Minibinder edits against a Planctomycetota acylphosphatase

The target is an acylphosphatase from Planctomycetota.

Target sequence: MIVSKRVVYSGRVQGVGFRYATQELADGFAVAGYVRNLPNGQVEVVAQGAPEEVEAFLAAIARRMTGYIGETSVHDVPAEDFKGFRIRH

Starting binder: SQQYLEERQKLINQADDAIEVLADQHPGLKKEVKKMFALQRKVVPSGKPDDAKEYIKYVEEEANKGGFNKDDMKELLRILNKLLKLLEKHHQ

Predicted structure:
């Protein structure tokens, strides 16, 4: 069973290595998708995989970026054909 | 001013992009890449010229070791020197 979640982070989230940290963390989980900066100053993560893998990955991001994240929004989205987890520009 | 904050954020994001290029091309230099991001994270909230000088010094030291691509390191240094100049003008 595969879930796909779109997560948007607000706060002091751009210019702090958020995308690099997210890609590095993704290596430890069976997830696919991407992370990118949004023009409005937010960071978007799309994470796809087994529900427990996606949840653990998102928890790891929240822990690693404690103090930088102000708000988080999470929505279920349709699955896509991702190959690995990449920084997207 | 609003223009200062926008220009500062633009340069900080350009530096993030430049470090990501270094990381992608040099997967074996993770410790050094993590240090660059750690130094960047000091500058972002502080906006202090001295924090930017510490960051530039580290990147210059790493550029001199020759482990990273020279042109990519020069680009990062170009961005960071622009940031330092902006911070020095504002901080005065």
């Amino acid at each position: 069973m595969i879930v796909s979640k779109r997560v948007v982070y607000s706060g002091r989230v751009q210019g702090v290595g958020f995308r690099y940290a997210t890609q590095e963390l993704a290596d430890g989980f069976a997830v696919a998708g991407y992370v990118r900066n949004l023009p409005n100053g937010q960071v978007e993560v799309v994470a796809q995989g087994a529900p427990e893998e996606v949840e653990a990955f998102l928890a790891a991001i929240a822990r690693r970026m404690t103090g930088y994240i102000g708000e988080t929004s999470v929505h279920d989205v349709p699955a896509e054909d991702f190959k690995g987890f990449r920084i997207r520009h | 001013s609003q223009q200062y904050l926008e220009e500062r954020q633009k340069l900080i994001n350009q530096a993030d992009d430049a470090i990501e290029v270094l990381a992608d091309q040099h997967p074996g230099l993770k410790k050094e890449v993590k240090k660059m991001f750690a130094l960047q994270r000091k500058v972002v909230p502080s906006g202090k010229p001295d924090d930017a000088k510490e960051y530039i010094k580290y990147v210059e030291e790493e550029a001199n070791k020759g482990g990273f691509n020279k042109d990519d390191m020069k680009e990062l240094l170009r961005i960071l020197n622009k940031l330092l100049k902006l911070l020095e003008k504002h901080h005065q």

Every structure and binding outcome here is computed rather than measured.

The first mutant changes the binder's lysine 34 to asparagine. Lys34, on helix 2, forms a salt bridge with target Glu24. The variant shows no predicted gain or loss, so the starting design remains the running best. Asn34 only grazes target Tyr20 and Glu24, which suggests the bridge is dispensable.

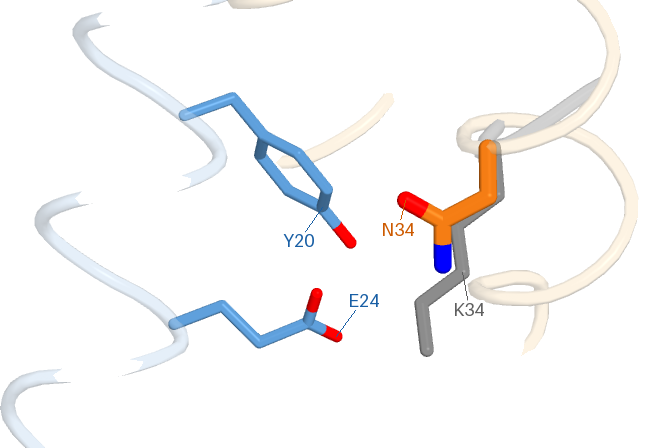
Lysine 34 to asparagine beside target Tyr20 and Glu24, with the old side chain gray, the new one orange and target residues blue. Here and below, any dashes link polar atoms that lie close in one sampled model; a bond that most other predictions lack is treated as absent in the text.

The next mutant combines isoleucine 12 to threonine, phenylalanine 37 to tryptophan and glutamine 40 to glutamate. Ile12, on helix 1, rests against target Gly15. On helix 2, Phe37 covers target Gly17 and Tyr20, and Gln40 hydrogen-bonds to the Gly15 backbone. Modeling suggests that these edits greatly loosen binding. No reliable binding position emerges, perhaps because all three disturb the fit around one target loop.

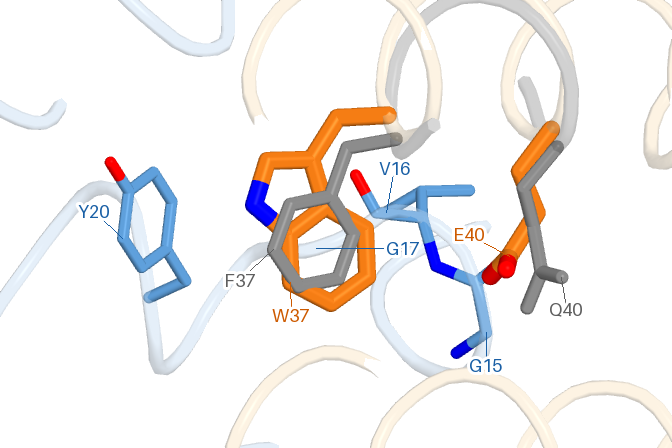
Phenylalanine 37 to tryptophan and glutamine 40 to glutamate, with target Gly15, Val16, Gly17 and Tyr20.

Glutamine 9 to lysine, glutamate 20 to aspartate and arginine 41 to glutamate come together. On helix 1, Gln9 hydrogen-bonds to the target's Gln14 backbone, while Glu20 pairs with target Arg19 and touches Ile87. Arg41, on helix 2, bonds to the target's Val16 backbone and lies against Val16 and Tyr68. The prediction: a far worse binder. Lys9 has no stable partner, Asp20 keeps the salt bridge, and Glu41 pairs with target Arg12. Lost hydrogen bonds along the target's loop backbone may outweigh the new contacts.

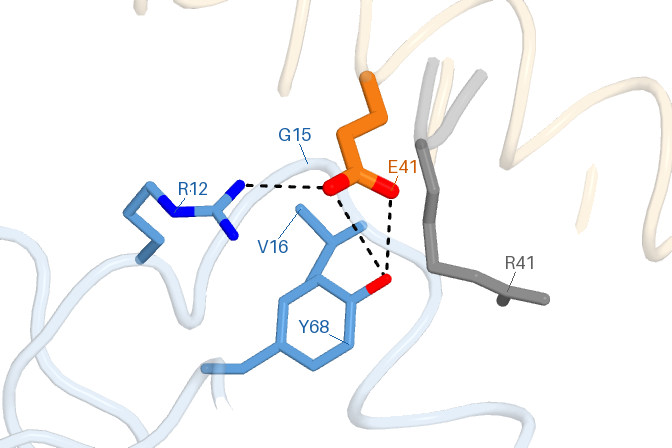
Arginine 41 to glutamate, with target Arg12, Val16 and Tyr68.

Glutamine 9 to tyrosine replaces the side chain that bonds to the target's Gln14 backbone. This variant is dropped, as it is predicted to bind worse. Tyr9 lies against Gln14 and hydrogen-bonds to it, but no longer to its backbone, which may be the more useful partner.

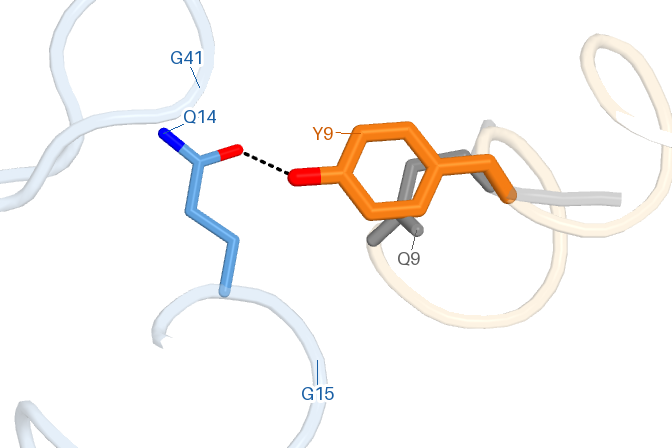
Glutamine 9 to tyrosine, with target Gln14, Gly15 and Gly41.

Another mutant carries glutamate 20 to arginine, lysine 30 to arginine and lysine 34 to phenylalanine. Glu20 and Lys34 pair with target Arg19 and Glu24 respectively, and Lys30, on helix 2, brushes target Tyr20. The model points to much looser binding than the running best. The binder's placement is uncertain, though repulsion between its Arg20 and target Arg19 could contribute.

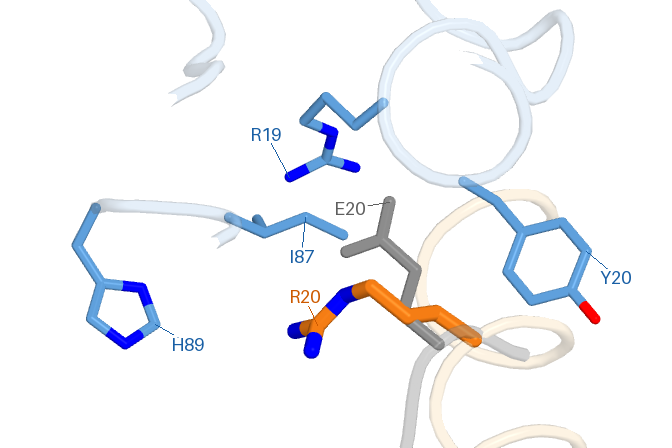
Glutamate 20 to arginine, with target Arg19, Tyr20, Ile87 and His89.

Glutamate 20 to asparagine is joined by alanine 23 to arginine and phenylalanine 37 to valine. Glu20 pairs with target Arg19, while Ala23, on helix 1, and Phe37 both meet target Tyr20. The computed result: a worse binder. Asn20 retains only target Ile87, Arg23 reaches target Tyr20 and Gln23, and Val37 loses target Gly17. Removing a charge and an aromatic ring may both cost something, as may the loss of binder Lys34's salt bridge.

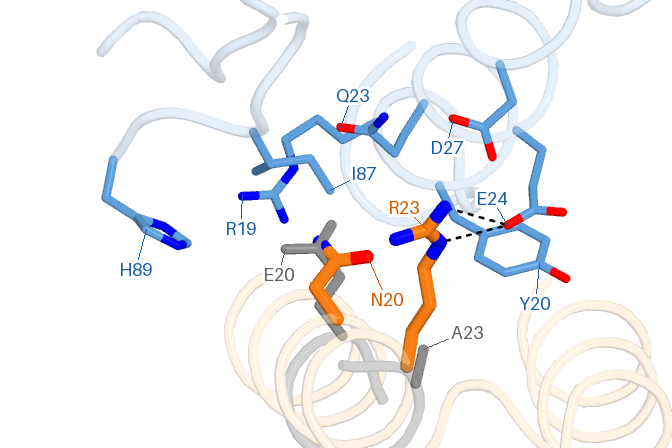
Glutamate 20 to asparagine and alanine 23 to arginine, with target Arg19, Tyr20, Gln23 and Ile87.

Glutamine 40 to arginine alters a hydrogen-bond partner of the target's Gly15 backbone. The variant is dropped, with far worse predicted binding. No dependable complex forms in the model. A long, charged side chain probably fits poorly so close to the loop.

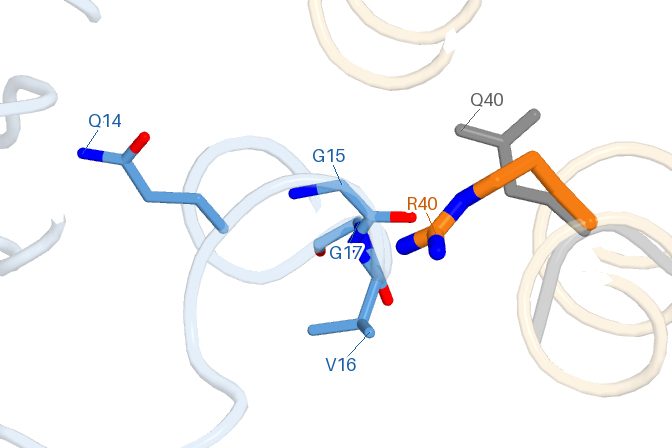
Glutamine 40 to arginine, overlaid on the earlier design's pose, with target Gln14 through Gly17.

Next come glutamate 20 to lysine, lysine 30 to aspartate and arginine 41 to glutamine. Glu20 meets target Arg19 and Ile87, Lys30 skims target Tyr20, and Arg41 holds target Val16 and Tyr68. Modeling suggests that the combination sharply weakens binding. Its contacts cannot be read reliably, but a positive charge facing Arg19 and the removal of Arg41's backbone bond are both plausible causes.

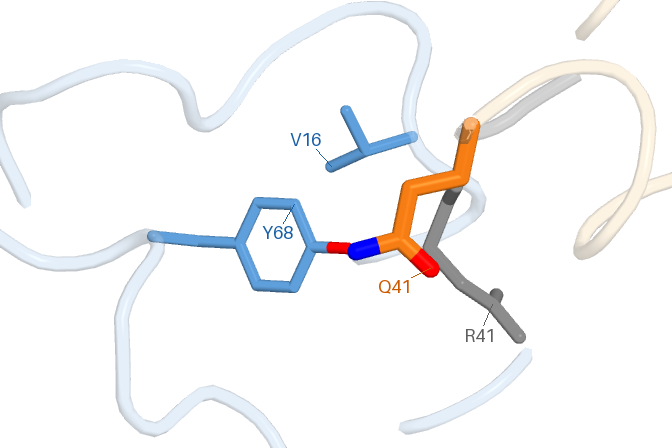
Arginine 41 to glutamine, overlaid on the earlier design's pose, with target Val16 and Tyr68.

A helix 1 mutant changes glutamine 9 to methionine, aspartate 16 to leucine and glutamate 20 to methionine. Gln9 bonds to the target backbone at Gln14, Asp16 does so at Gly15, Val16 and Gly17, and Glu20 pairs with target Arg19. The prediction: a much worse binder. It finds no settled position, likely because hydrophobic side chains cannot replace these polar interactions.

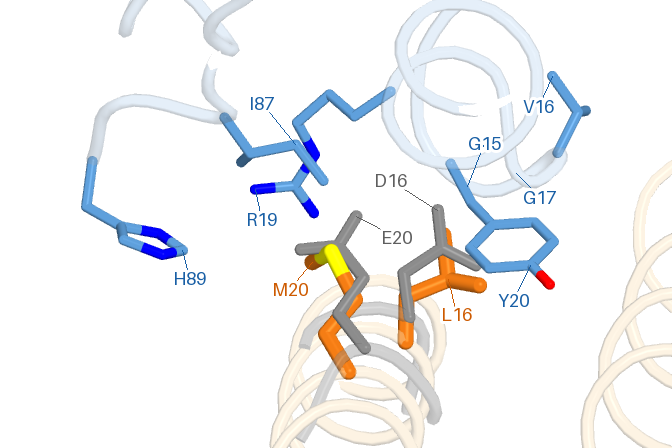
Glutamate 20 to methionine and aspartate 16 to leucine, with target Gly15 through Gly17, Arg19 and Ile87.

Glutamine 2 to glutamate, lysine 34 to asparagine and proline 45 to aspartate come together. Gln2, on helix 1, has no lasting target contact, Lys34 pairs with target Glu24, and Pro45, on helix 2, grazes target Arg12. This variant is a keeper, predicted to bind better, and all three edits enter the running best. Glu2 still has no partner, Asn34 hydrogen-bonds to Glu24, and Asp45 forms a salt bridge with Arg12 while touching and hydrogen-bonding to target Tyr68. The position 34 edit was neutral alone, and the Asp45 contacts offer a possible explanation, but no mutant isolates them.

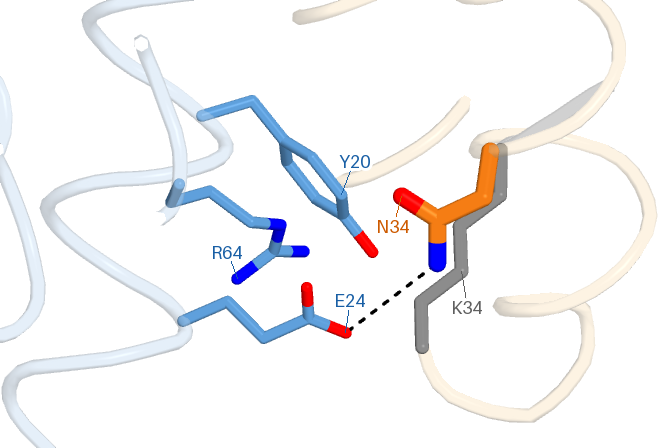
Lysine 34 to asparagine, with target Tyr20, Glu24 and Arg64.

Glutamine 40 to histidine again changes a partner of the target's Gly15 backbone. The modeled complex suggests binding is about unchanged, so the running best stands. His40 keeps that hydrogen bond, which may be why it is tolerated even as neighboring contacts shift.

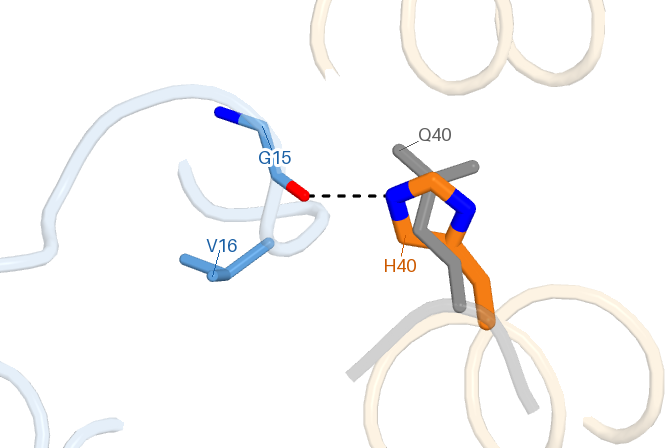
Glutamine 40 to histidine, with target Gly15 and Val16.

Aspartate 16 to glutamate is combined with alanine 23 to valine and arginine 41 to glutamate. Asp16 and Arg41 bond to the target's loop backbone, and Ala23 touches target Tyr20. The computed result: a worse binder. Glu16 pairs with target Arg19, Val23 stays on Tyr20, and Glu41 engages target Arg12 and Tyr68, while binder Asp45 loses Tyr68. Contacts with target Val16 also fall away, so a looser hold on the loop and competition between nearby acids may both matter.

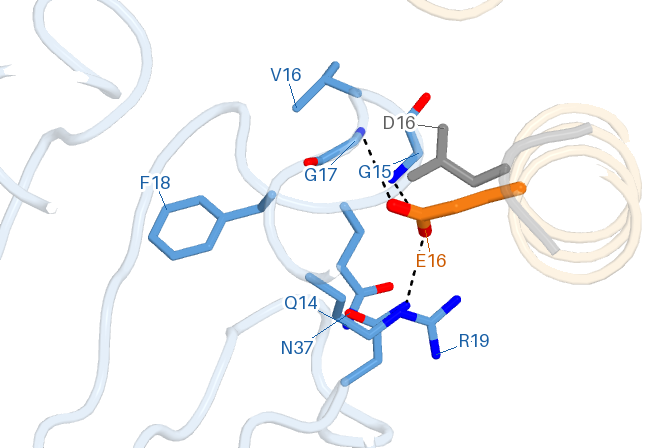
Aspartate 16 to glutamate, with target Gln14 through Arg19 and Asn37.

Aspartate 17 to tyrosine edits a helix 1 residue that forms a salt bridge with target Arg19. The variant brings no predicted gain or loss and is not kept. Tyr17 leans on target His89 instead. Either that compensates, or the bridge adds little while binder Glu20 also pairs with Arg19.

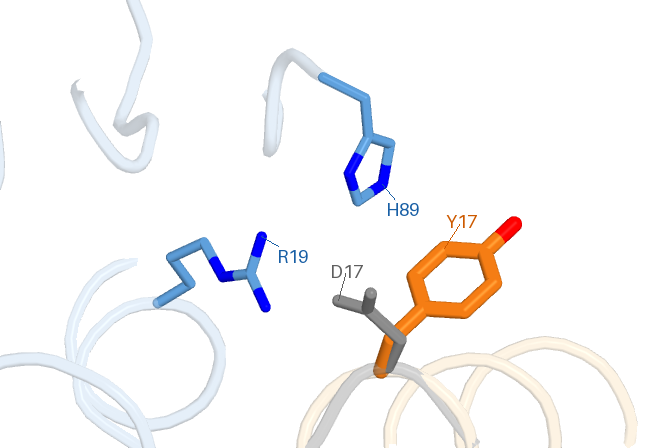
Aspartate 17 to tyrosine, with target Arg19 and His89.

Aspartate 16 to serine shortens the side chain bonded to the target backbone from Gly15 to Gly17. The modeled complex suggests no real change in binding, and the running best retains aspartate. Ser16 makes only glancing contact with target Gly15 and Arg19. The contacts do not explain why losing those bonds costs so little.

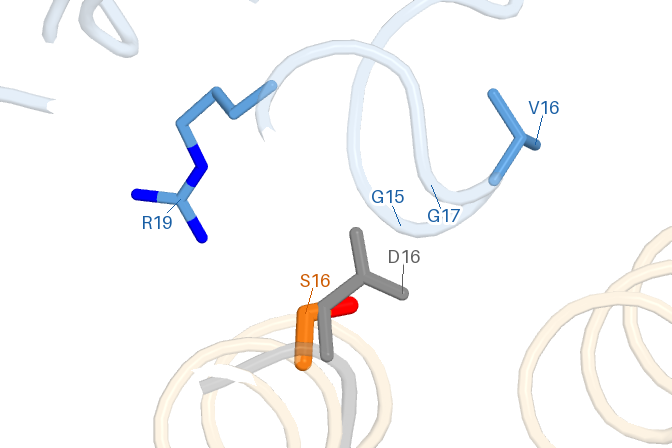
Aspartate 16 to serine, with target Gly15, Val16, Gly17 and Arg19.

Glutamine 40 to methionine swaps the amide bonded to the target's Gly15 backbone for a nonpolar chain of similar length. The prediction: a worse binder. Met40 hardly reaches Gly15, and binder Asp16 loses some backbone bonds too. Since histidine is tolerated and arginine is not, this position seems to need a hydrogen-bonding group of moderate size.

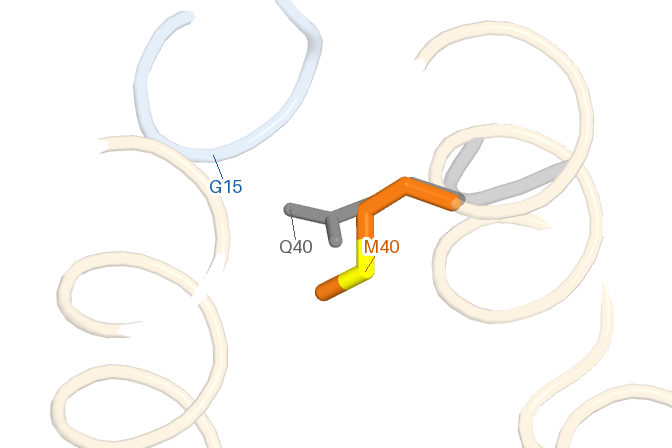
Glutamine 40 to methionine, with target Gly15.

Isoleucine 12 to phenylalanine enlarges the side chain resting on target Gly15. The variant is a keeper, with better predicted binding, and becomes the running best. Phe12 touches the same glycine, so no new partner explains the gain. A flat ring may cover the exposed backbone better than a branched chain does.

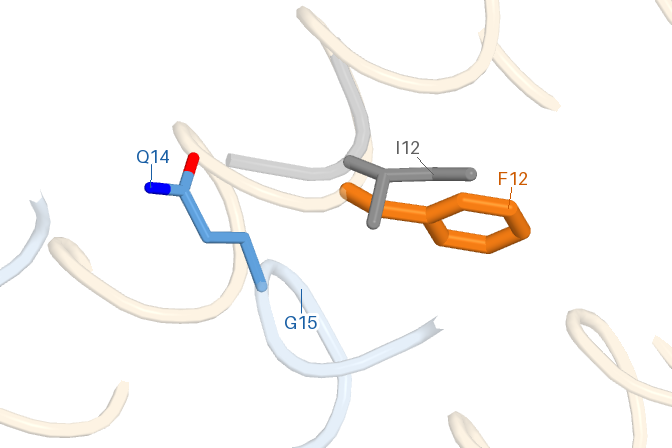
Isoleucine 12 to phenylalanine, with target Gln14 and Gly15.

Aspartate 16 to glutamate, aspartate 17 to glutamine and phenylalanine 37 to tryptophan make up another mutant. Asp16 bonds to the target's loop backbone, Asp17 pairs with target Arg19, and Phe37 covers target Gly17 and Tyr20. The modeled complex suggests looser binding than the running best. Glu16 reaches the target's Phe18 backbone and Arg19, Gln17 meets target His89, and Trp37 adds target Val16. However, binder Phe12, Asn34 and Asp45 each lose a contact, so the larger side chains may be shifting the binder out of place.

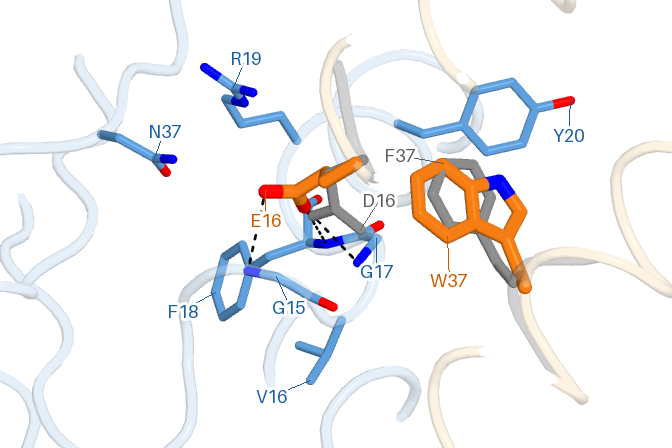
Aspartate 16 to glutamate and phenylalanine 37 to tryptophan, with target Gly15 through Tyr20.

Valine 44 to alanine trims a helix 2 residue that sits against target Val16. The computed result: no appreciable change in binding, so valine stays. Ala44 only brushes target Arg12 and Val16, suggesting that this packing contributes little.

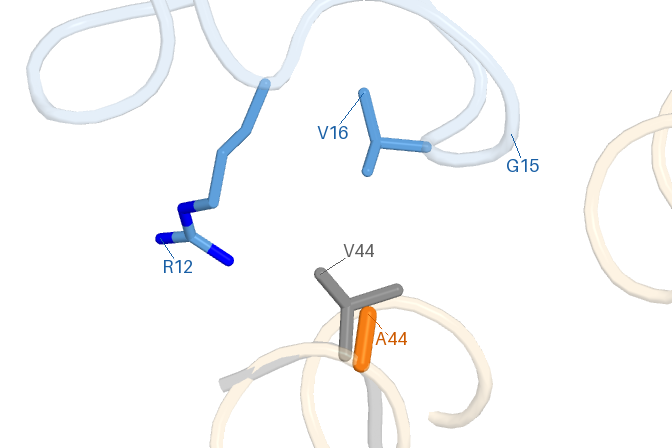
Valine 44 to alanine, with target Arg12, Gly15 and Val16.

The overall best carries glutamine 2 to glutamate, isoleucine 12 to phenylalanine, lysine 34 to asparagine and proline 45 to aspartate. It is predicted to bind far better than the starting design, with a confidently modeled interface.

Final binder: SEQYLEERQKLFNQADDAIEVLADQHPGLKKEVNKMFALQRKVVDSGKPDDAKEYIKYVEEEANKGGFNKDDMKELLRILNKLLKLLEKHHQ

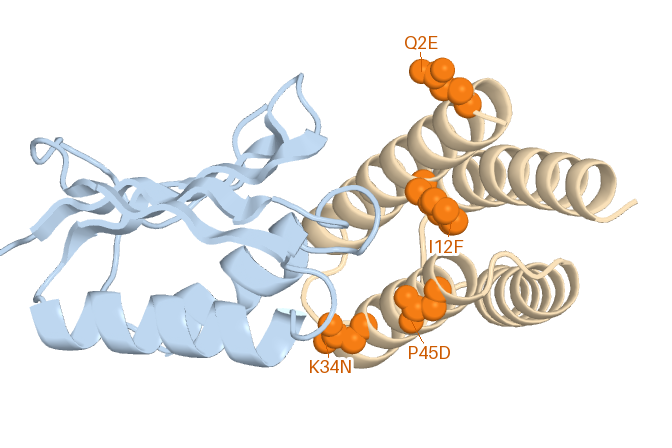
The whole final complex, with the target pale blue, the binder pale orange and side chains that differ from the start as orange spheres.

The predictions favor a binder whose two helices fit closely around the target loop from Gln14 to Gly17. Single edits give the clearest guidance: phenylalanine over isoleucine at binder position 12, glutamine or histidine at 40 to bond with the target's Gly15 backbone, and glutamine over tyrosine at 9. Combined edits, with less certainty, favor binder Glu20 against target Arg19, Phe37 over target Gly17 and Tyr20, Arg41 on target Val16, and Asp45 beside target Arg12 and Tyr68. Binder Ser16, Tyr17, Asn34 and Ala44 are each tolerated alone, so not every modeled contact is essential.

The predictions disfavor arginine or methionine at binder position 40. They also go against every combination that replaces binder Glu20, Phe37 or Arg41, or puts leucine or glutamate at 16, although those effects are not isolated. New contacts elsewhere do not appear to make up for a disturbed fit around the target loop.